# Tuning a nanobody against a Paenibacillus larvae glycosyltransferase-like protein

The target was a glycosyltransferase 2-like domain-containing protein from Paenibacillus larvae.

Target sequence: MLILTWNSFNHTKKCLEALKSTLPDSMVEVVVFDNGSTYGTVPYLADQSWLVTVFQMYTAGFAEALNWALAYTDPESDVILLHNDILVQQPNWIELLQETAYSSPEAGIVGSRLLGGSETNNQQFTGIYEVKQVALTCSYWKKELLNQIGPLDMESAFYLGDADYCLKAKKAGFKVLYDGRISPVHFRHVPTEDPEL

Starting nanobody: QVQLVESGGGLVQAGGSLRLSCTASGYINDRTIMAWYRQAPGKERELVAAIGYYGRTFYADSVKGRFTISRDNTKNTVSLQMDSLKPEDTAVYYCNAHLPVPRPGDDYSFWGQGTQVTVSS

The two are predicted to dock like this:
């Protein structure tokens, strides 16, 4: 599992504490990639012995930061991407995403139903669907996808690399799936998921 | 804690090839990412390519398809094969080792001294 973090110590702490309670008995390695945080985030992460923590010397753009994080992954392992401002409290959420990822040999990426905003009420699809794109903020990536199409393009034409990568996956013949059974909570509305913005 | 020794720079004609090499000594683990950066006169240092312990790579768009990064974990060596070289590839090339560390304030990014690559038109 890859977790991207940049400052927001309270969000990172809440994210990781909730995550720890949901981890399966199966081998899940949790790698936290810190994209140049300051303040309390760095000493907090350093004290978490259950994590593999990587500290970046500078704040990179989203695509670069994610590509650095992906460079830690084993090509024989699937990847789960989680942002530090996402709260997941559901049991077996990793197993459910994995089940959907392996429901079809063409499935490449599985996204989740992001709940956000204290007053935001969107019609939510709770089933499983093939979609054009998903937010990568809580997503399951099959190793076949990552091994075939590689990492994000460093100078994506989009503000959100999510859409670019989903398009790249679909051009390579992979499906992008949405699993509405998994409903992580976004702590706050952040207007950008691209660190360059 | 980590020392990096670069070699293989030089002068080459446009369309030619060079191979850079870098050997790391000191503490290297299975979480260490090796990279090449470059700095042209009057410009900021920029990432060229990176490689993880398990062999995953990524490249700057400007070199993608022309440059190939590789590593030998038994010798702690990283190499950059540079093909189809252009005058805009002229820079000082720096080897980098990026380490996860258990404590804040420890050095986790180490640099070589750099090697000059000059591509003539």
């Amino acid at each position: 599992m890859l977790i991207l973090t940049w400052n927001s110590f309270n969000h990172t702490k809440k994210c990781l504490e909730a995550l720890k309670s949901t981890l399966p008995d199966s081998m899940v390695e949790v790698v936290v990639f810190d994209n140049g945080s300051t303040y309390g985030t760095v000493p907090y992460l350093a004290d978490q012995s259950w994590l593999v923590t990587v500290f970046q010397m500078y704040t990179a753009g989203f695509a670069e930061a994610l590509n650095w994080a992906l460079a830690y992954t084993d090509p024989e392992s699937d990847v789960i991407l989680l942002h530090n401002d996402i709260l997941v409290q559901q049991p077996n959420w990793i197993e459910l995403l994995q089940e959907t990822a392996y429901s079809s040999p063409e499935a490449g990426i599985v996204g989740s139903r992001l709940l956000g905003g204290s007053e935001t009420n969107n019609q939510q699809f709770t089933g499983i669907y093939e979609v054009k794109q998903v937010a990568l903020t809580c997503s399951y990536w099959k190793k076949e996808l990552l091994n075939q199409i590689g990492p994000l393009d460093m100078e994506s034409a989009f503000y959100l690399g999510d859409a670019d990568y989903c398009l790249k996956a679909k051009k390579a013949g992979f499906k992008v799936l949405y699993d509405g059974r998994i409903s992580p909570v976004h702590f706050r509305h952040v207007p950008t998921e691209d660190p360059e913005l | 804690q980590v020392q990096l020794v670069e070699s293989g720079g030089g002068l080459v004609q446009a369309g030619g090839s060079l191979r850079l090499s870098c050997t790391a000594s000191g503490y290297i683990n299975d979480r260490t990412i090796m990279a090449w950066y470059r700095q042209a006169p009057g410009k900021e240092r920029e990432l060229v390519a990176a490689i993880g312990y398990y062999g995953r790579t990524f490249y700057a768009d400007s070199v993608k398809g022309r440059f190939t990064i590789s590593r030998d974990n038994t010798k702690n060596t990283v190499s950059l094969q540079m093909d189809s070289l252009k005058p805009e590839d002229t820079a000082v090339y720096y080897c980098n080792a990026h380490l996860p560390v258990p404590r804040p304030g420890d050095d986790y990014s180490f640099w070589g001294q750099g090697t000059q690559v000059t591509v003539s038109s």

The site on the target combined a helix bearing N67, W68, A71 and Y72, a strand from V52 to F55, and loop residues including E29, M57, P151 and M154. Numbering runs sequentially along each chain and follows no antibody scheme.

Nothing was measured: every structure and every effect on binding was predicted by a model. Each mutant was built on the incumbent, the best design so far, and compared with it.

## CDR1 and CDR2 against the helix

The first mutant was A50->S/F58->T. In the binder's CDR2, A50 rested on target W68, while F58 spread across target N67, W68, A71, P151 and M154. Predicted binding came out far weaker than for the starting design, and no reliable pose emerged. Small hydroxyl side chains probably covered this largely nonpolar patch poorly, though the two swaps could not be judged separately.

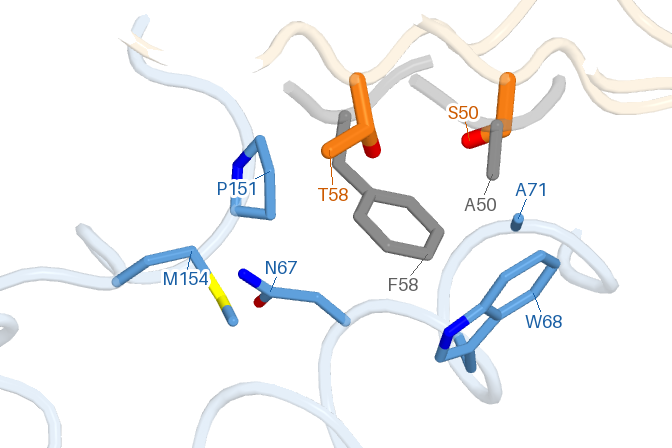
A50->S/F58->T near target N67, W68, A71, P151 and M154, with old side chains gray, new ones orange and target residues blue. The close-ups each come from a single predicted structure, whose polar contacts are dashed; a bond that most other predictions lack is treated as absent in the text.

Next came I33->V/G52->E. I33, in CDR1, packed against target W68, A71 and Y72, and G52, in CDR2, grazed target A71. The pair was predicted to be strongly affinity-reducing, with no dependable placement of the binder. Valine removed a carbon and glutamate added bulk and charge, and either might have disturbed the fit.

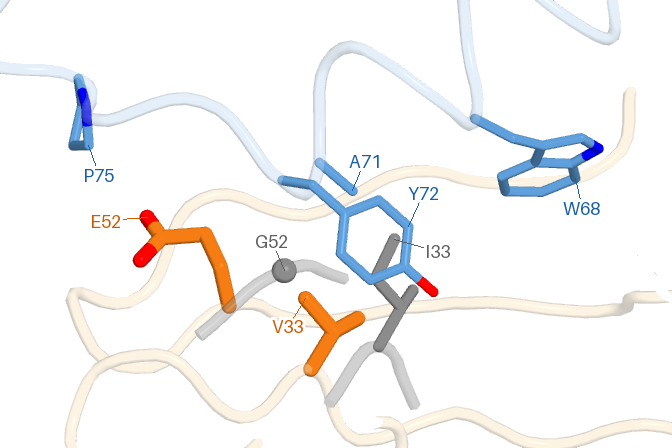
I33->V/G52->E beside target W68, A71, Y72 and P75.

## CDR3 along the strand

H98->L replaced a CDR3 histidine that hydrogen-bonded to the backbone of target F55 and leaned on target Q56. Against the incumbent, this variant was expected to bind much more weakly, and its pose was uncertain. Leucine's side chain cannot hydrogen-bond, which may have mattered in this background.

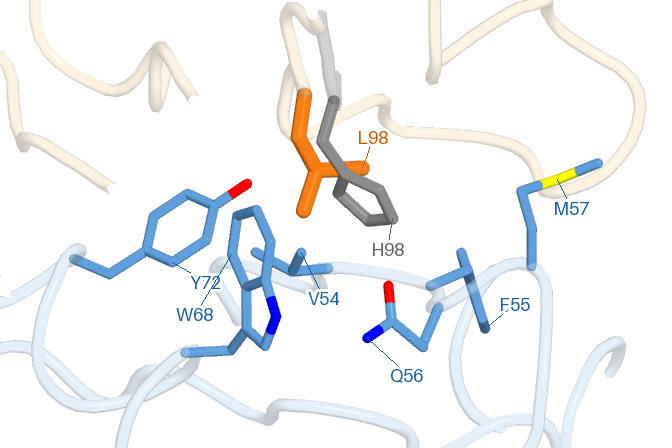
H98->L with target V54, F55, Q56, M57, W68 and Y72.

P100->G altered a CDR3 proline that only brushed target T53, V54 and Y72. The mutant's modelled association was heavily disfavored, and no convincing complex formed. Such light contacts hardly explained the loss; glycine may have made the loop too flexible.

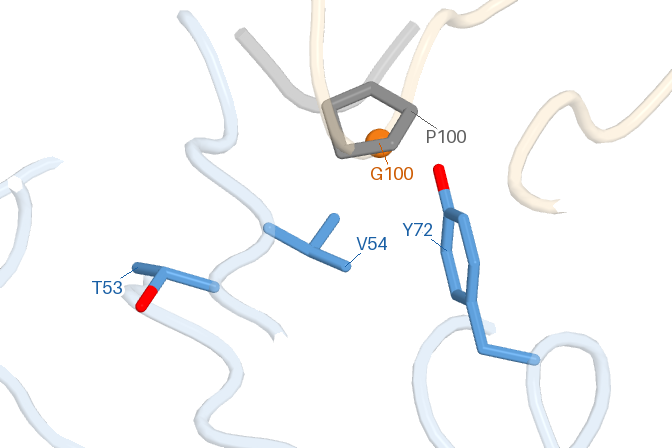
P100->G near target T53, V54 and Y72.

A50->E/H98->K put charges where the binder met target W68 and the F55 backbone, respectively. Per the model, the pair probably lowered affinity sharply, leaving no trustworthy pose. Burying a charge without a partner is costly, and either swap could have incurred that cost.

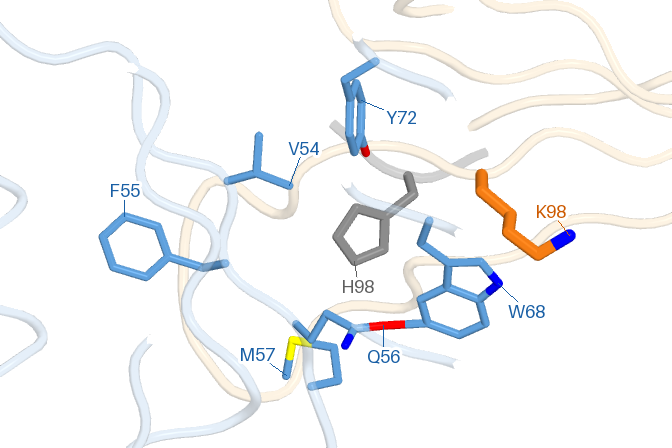
H98->K among target V54, F55, Q56, M57, W68 and Y72.

## CDR1 around Y72 and E29

I33->V was then tried alone, shortening the side chain that lay on target W68, A71 and Y72. The binder's predicted hold tightened greatly, and this mutant became the incumbent. Valine kept all three contacts. Binder H98 gained backbone and side-chain hydrogen bonds to target Y72, and binder D61 reached target M154, while binder R31 slipped off Y72. The smaller residue apparently let the surfaces settle together, which also pointed to G52->E as the problem in the earlier pair.

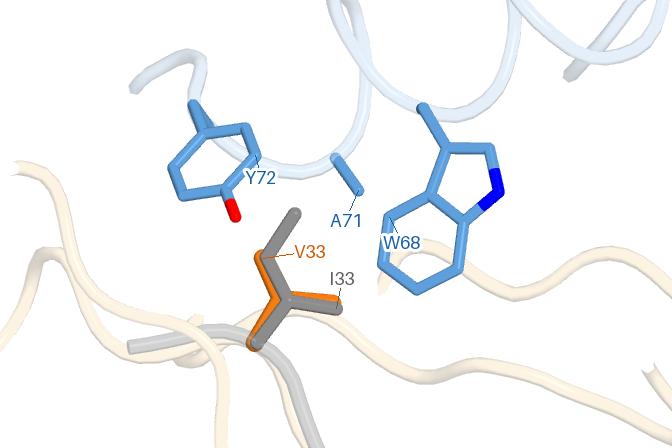
I33->V against target W68, A71 and Y72.

R31->H changed the CDR1 arginine that formed a salt bridge with target E29 and packed on target V52. Computed binding came out about equal to the incumbent's, so R31 stayed. Histidine hydrogen-bonded to E29 and touched both residues, although target Y72 lost its bond to the binder's H98 backbone and its packing with P100. A polar partner for E29 seemed sufficient, even without the salt bridge.

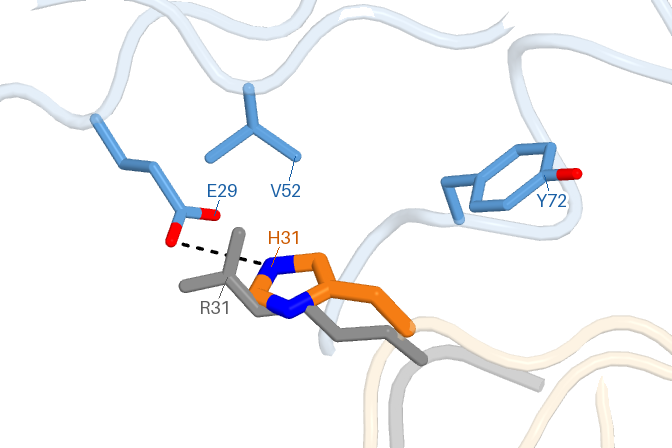
R31->H with target E29, V52 and Y72.

## The base and tip of CDR3

S109->K lengthened a small CDR3 residue that sat against target M57. The predicted effect was strongly affinity-reducing, and the binder found no clear pose. A long, charged side chain probably suited the methionine surface poorly.

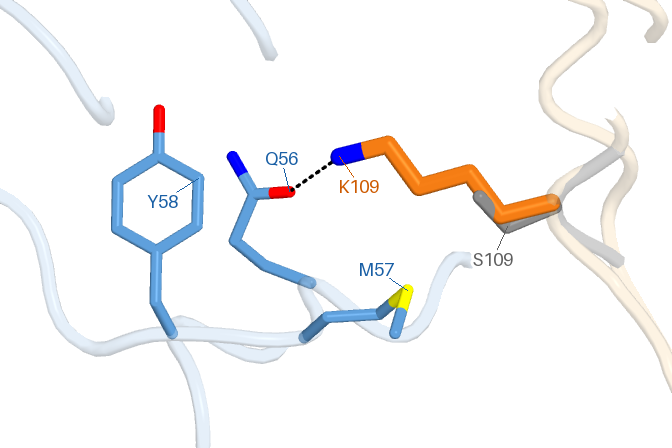
S109->K beside target Q56, M57 and Y58.

P100->F/P102->M replaced both CDR3 prolines. In the incumbent, P100 packed on target V52, V54 and Y72, while P102 had no lasting contact. Variant and incumbent were predicted to bind about the same, and the swaps were not kept. F100 touched only V52, and M102 made no stable contact. Binder H98 picked up packing on target Q56 and W68 while binder A50 left W68, so gains and losses may have cancelled.

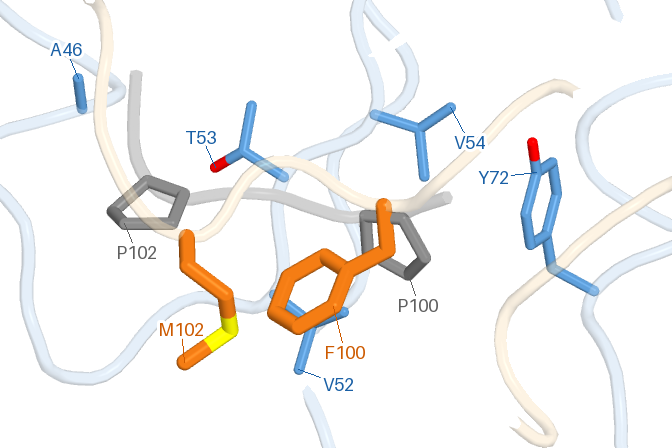
P100->F/P102->M near target A46, V52, T53, V54 and Y72.

P100->A/P102->L revisited the same prolines, one resting on the target's strand and Y72, the other essentially free. Modelled association was favored over the incumbent's, and both swaps were carried forward. A100 merely skimmed target V52, T53, V54 and Y72, L102 had no persistent partner, and binder H98 lost its side-chain bond to Y72. The contacts did not explain the gain. Perhaps the loop relaxed without becoming as floppy as with glycine.

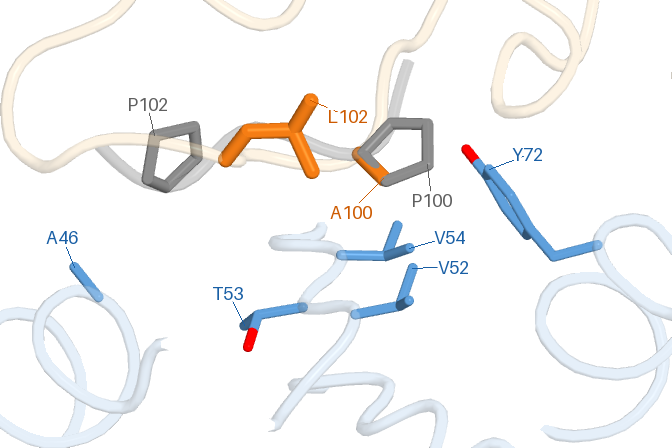
P100->A/P102->L near target A46, V52, T53, V54 and Y72.

## The W68 patch and the M57 edge

F58->W enlarged the binder ring that covered target N67, W68, P151 and M154. Per the model, this probably cut affinity severely, and no credible pose remained. As a lone swap, it suggested that the patch could not accommodate an indole.

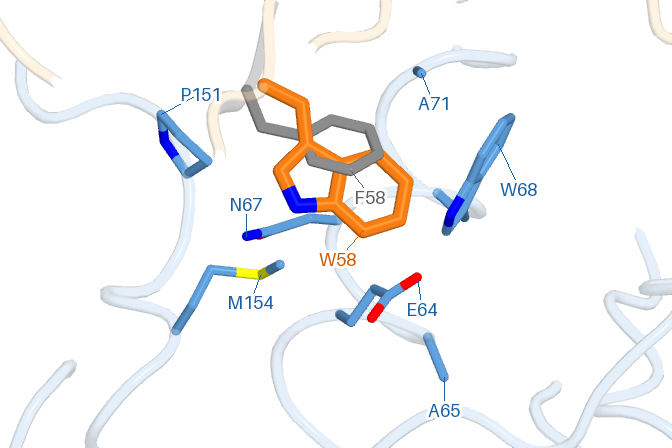
F58->W laid onto the earlier design's pose, with target E64, A65, N67, W68, A71, P151 and M154.

Y53->L/S109->K changed a CDR2 tyrosine in glancing contact with target A71 and the serine against target M57. The computed hold loosened greatly, with no settled binding mode. Lysine at 109 had done as much alone, so little could be learned about Y53->L.

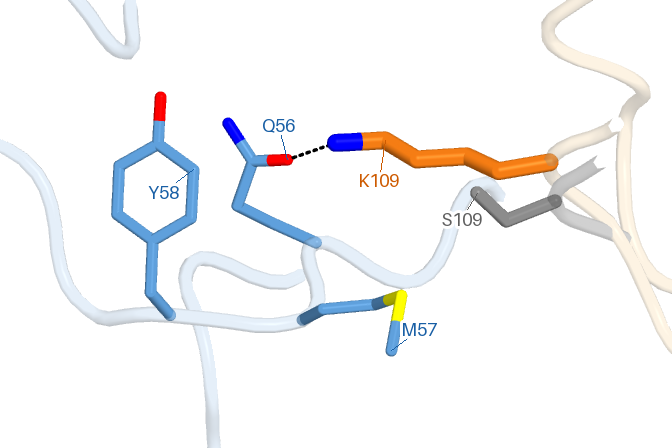
S109->K next to target Q56, M57 and Y58.

F58->S/H98->Y altered the ring on the target's W68 patch and the histidine that now bonded to target Y72 and the F55 backbone and touched target M57. Predicted binding came out far weaker than the incumbent's, and the complex was poorly defined. Serine probably left the patch uncovered, and tyrosine may have crowded the strand.

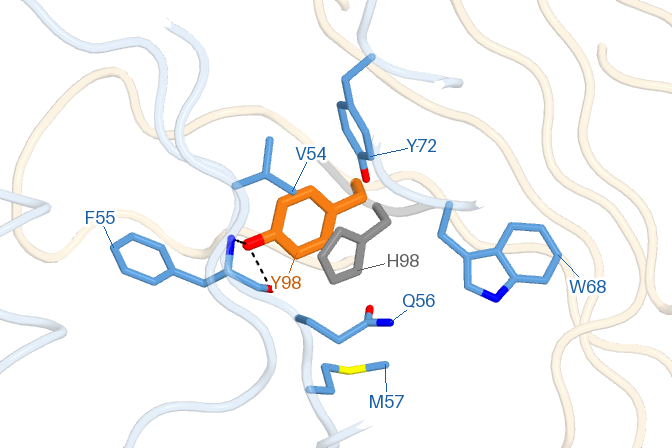
H98->Y with target V54, F55, Q56, M57, W68 and Y72.

F58->Y/H98->D added a hydroxyl to that same ring and a negative charge in place of that same histidine. The prediction was again strongly affinity-reducing, without a reliable pose. Aspartate may have been costly to bury, so tyrosine at 58 could not be blamed on its own.

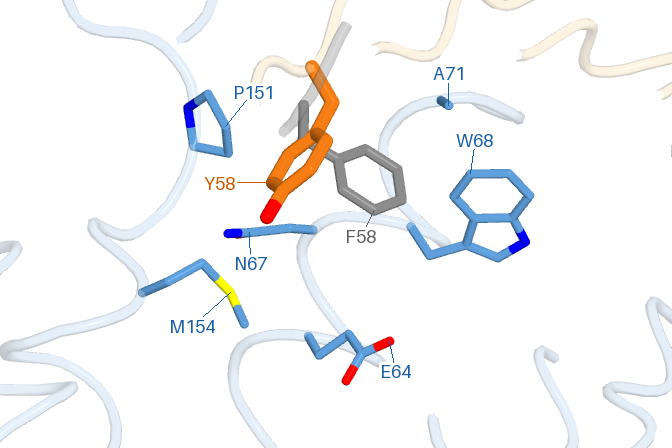
F58->Y beside target E64, N67, W68, A71, P151 and M154.

H98->L/S109->N replaced the histidine contacting target F55, M57 and Y72, along with the serine on M57. This variant was expected to bind tighter than the incumbent and took its place. L98 gave up the F55 bond and M57 contact, packed on target V54 and W68, and kept its backbone bond to Y72. N109 still touched M57, though binder W111 no longer did. Binder A35 gained packing on W68, and binder R56 gained packing on target L146 and a bond to the T73 backbone.

Leucine had fared badly in the starting design, so its fit probably depended on N109, the swaps kept earlier, or both.

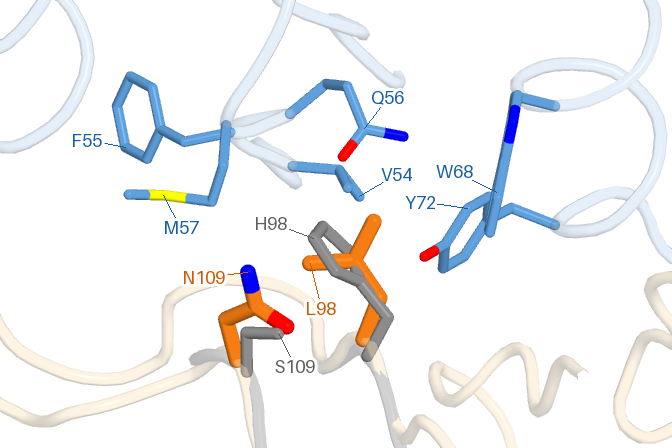
H98->L/S109->N with target V54, F55, Q56, M57, W68 and Y72.

## The helix face and its rim

V33->Y/F58->W enlarged two binder residues, one on target W68, A71 and Y72, the other on target N67, W68, P151 and M154. Modelled association was strongly disfavored, and the binder could not be placed with confidence. Tryptophan at 58 might have sufficed to cause this, though tyrosine also seemed large for a spot that preferred valine to isoleucine.

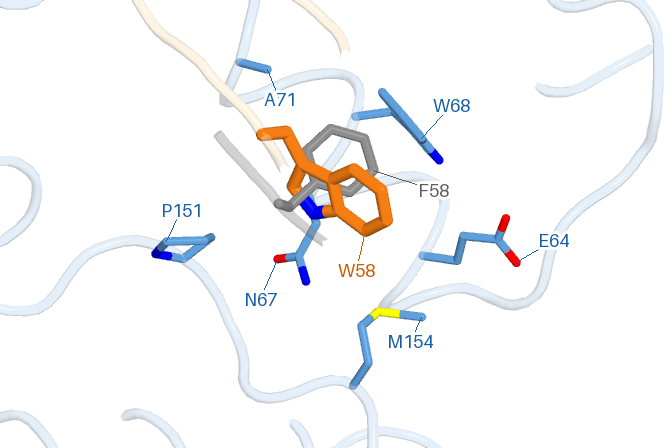
F58->W against target E64, N67, W68, A71, P151 and M154.

R31->A/G52->K removed the binder arginine that met target E29 and V52 and replaced the glycine skimming target A71. Per the model, the pair probably lowered affinity steeply, and no firm pose appeared. Like glutamate, lysine may have lacked room at 52, but losing the partner for E29 could also have contributed.

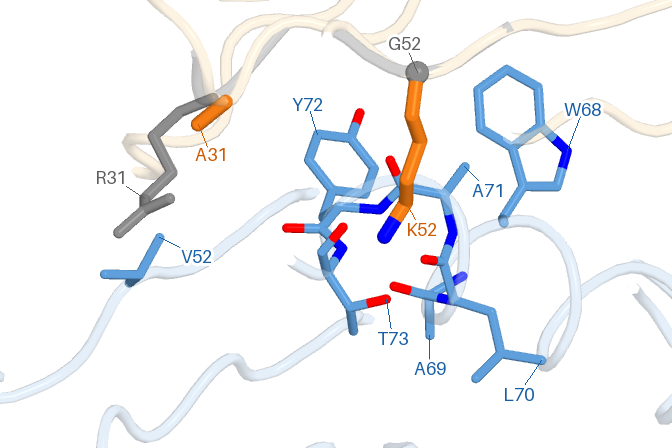
R31->A/G52->K laid onto the earlier design's pose, with target V52, W68, A69, L70, A71, Y72 and T73.

## What the predictions favored at this site

The best design carried I33->V/H98->L/P100->A/P102->L/S109->N. It was predicted to bind far better than the start, with a confidently modelled interface.

Final sequence: QVQLVESGGGLVQAGGSLRLSCTASGYINDRTVMAWYRQAPGKERELVAAIGYYGRTFYADSVKGRFTISRDNTKNTVSLQMDSLKPEDTAVYYCNALLAVLRPGDDYNFWGQGTQVTVSS

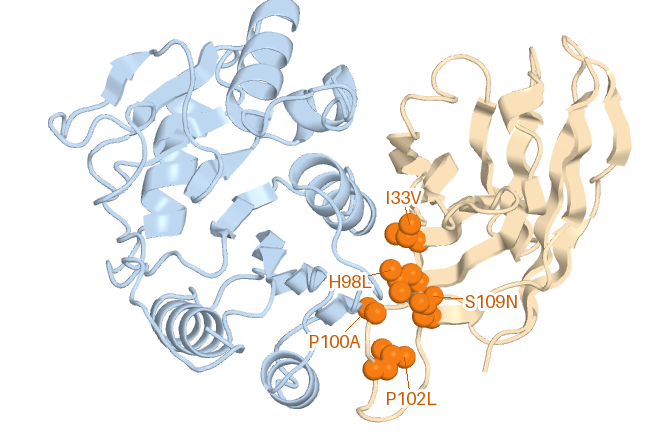
The whole final complex, with the target pale blue, the binder pale orange and side chains that differ from the start shown as orange spheres.

The predictions favored closely fitted nonpolar packing around target W68: binder valine at 33, phenylalanine at 58 and, in the right background, leucine at 98, supported by A35 and L47. In CDR3, they favored A100 with L102, and a compact, neutral serine or asparagine at 109 against target M57.

Polar contacts lined the rim. Arginine or histidine at binder position 31 suited target E29. Binder R56 bonded to target T73 and N147, K64 to target D153, and Y37 to target Y58, although none of these three was varied.

The clearest swaps to avoid were tryptophan at 58, glycine at 100, lysine at 109 and, by inference, glutamate at 52. Charges at 50 or 98, lysine at 52, small polar residues at 58 and tyrosine at 33, 58 or 98 also looked unpromising, but were seen only in combination with other swaps.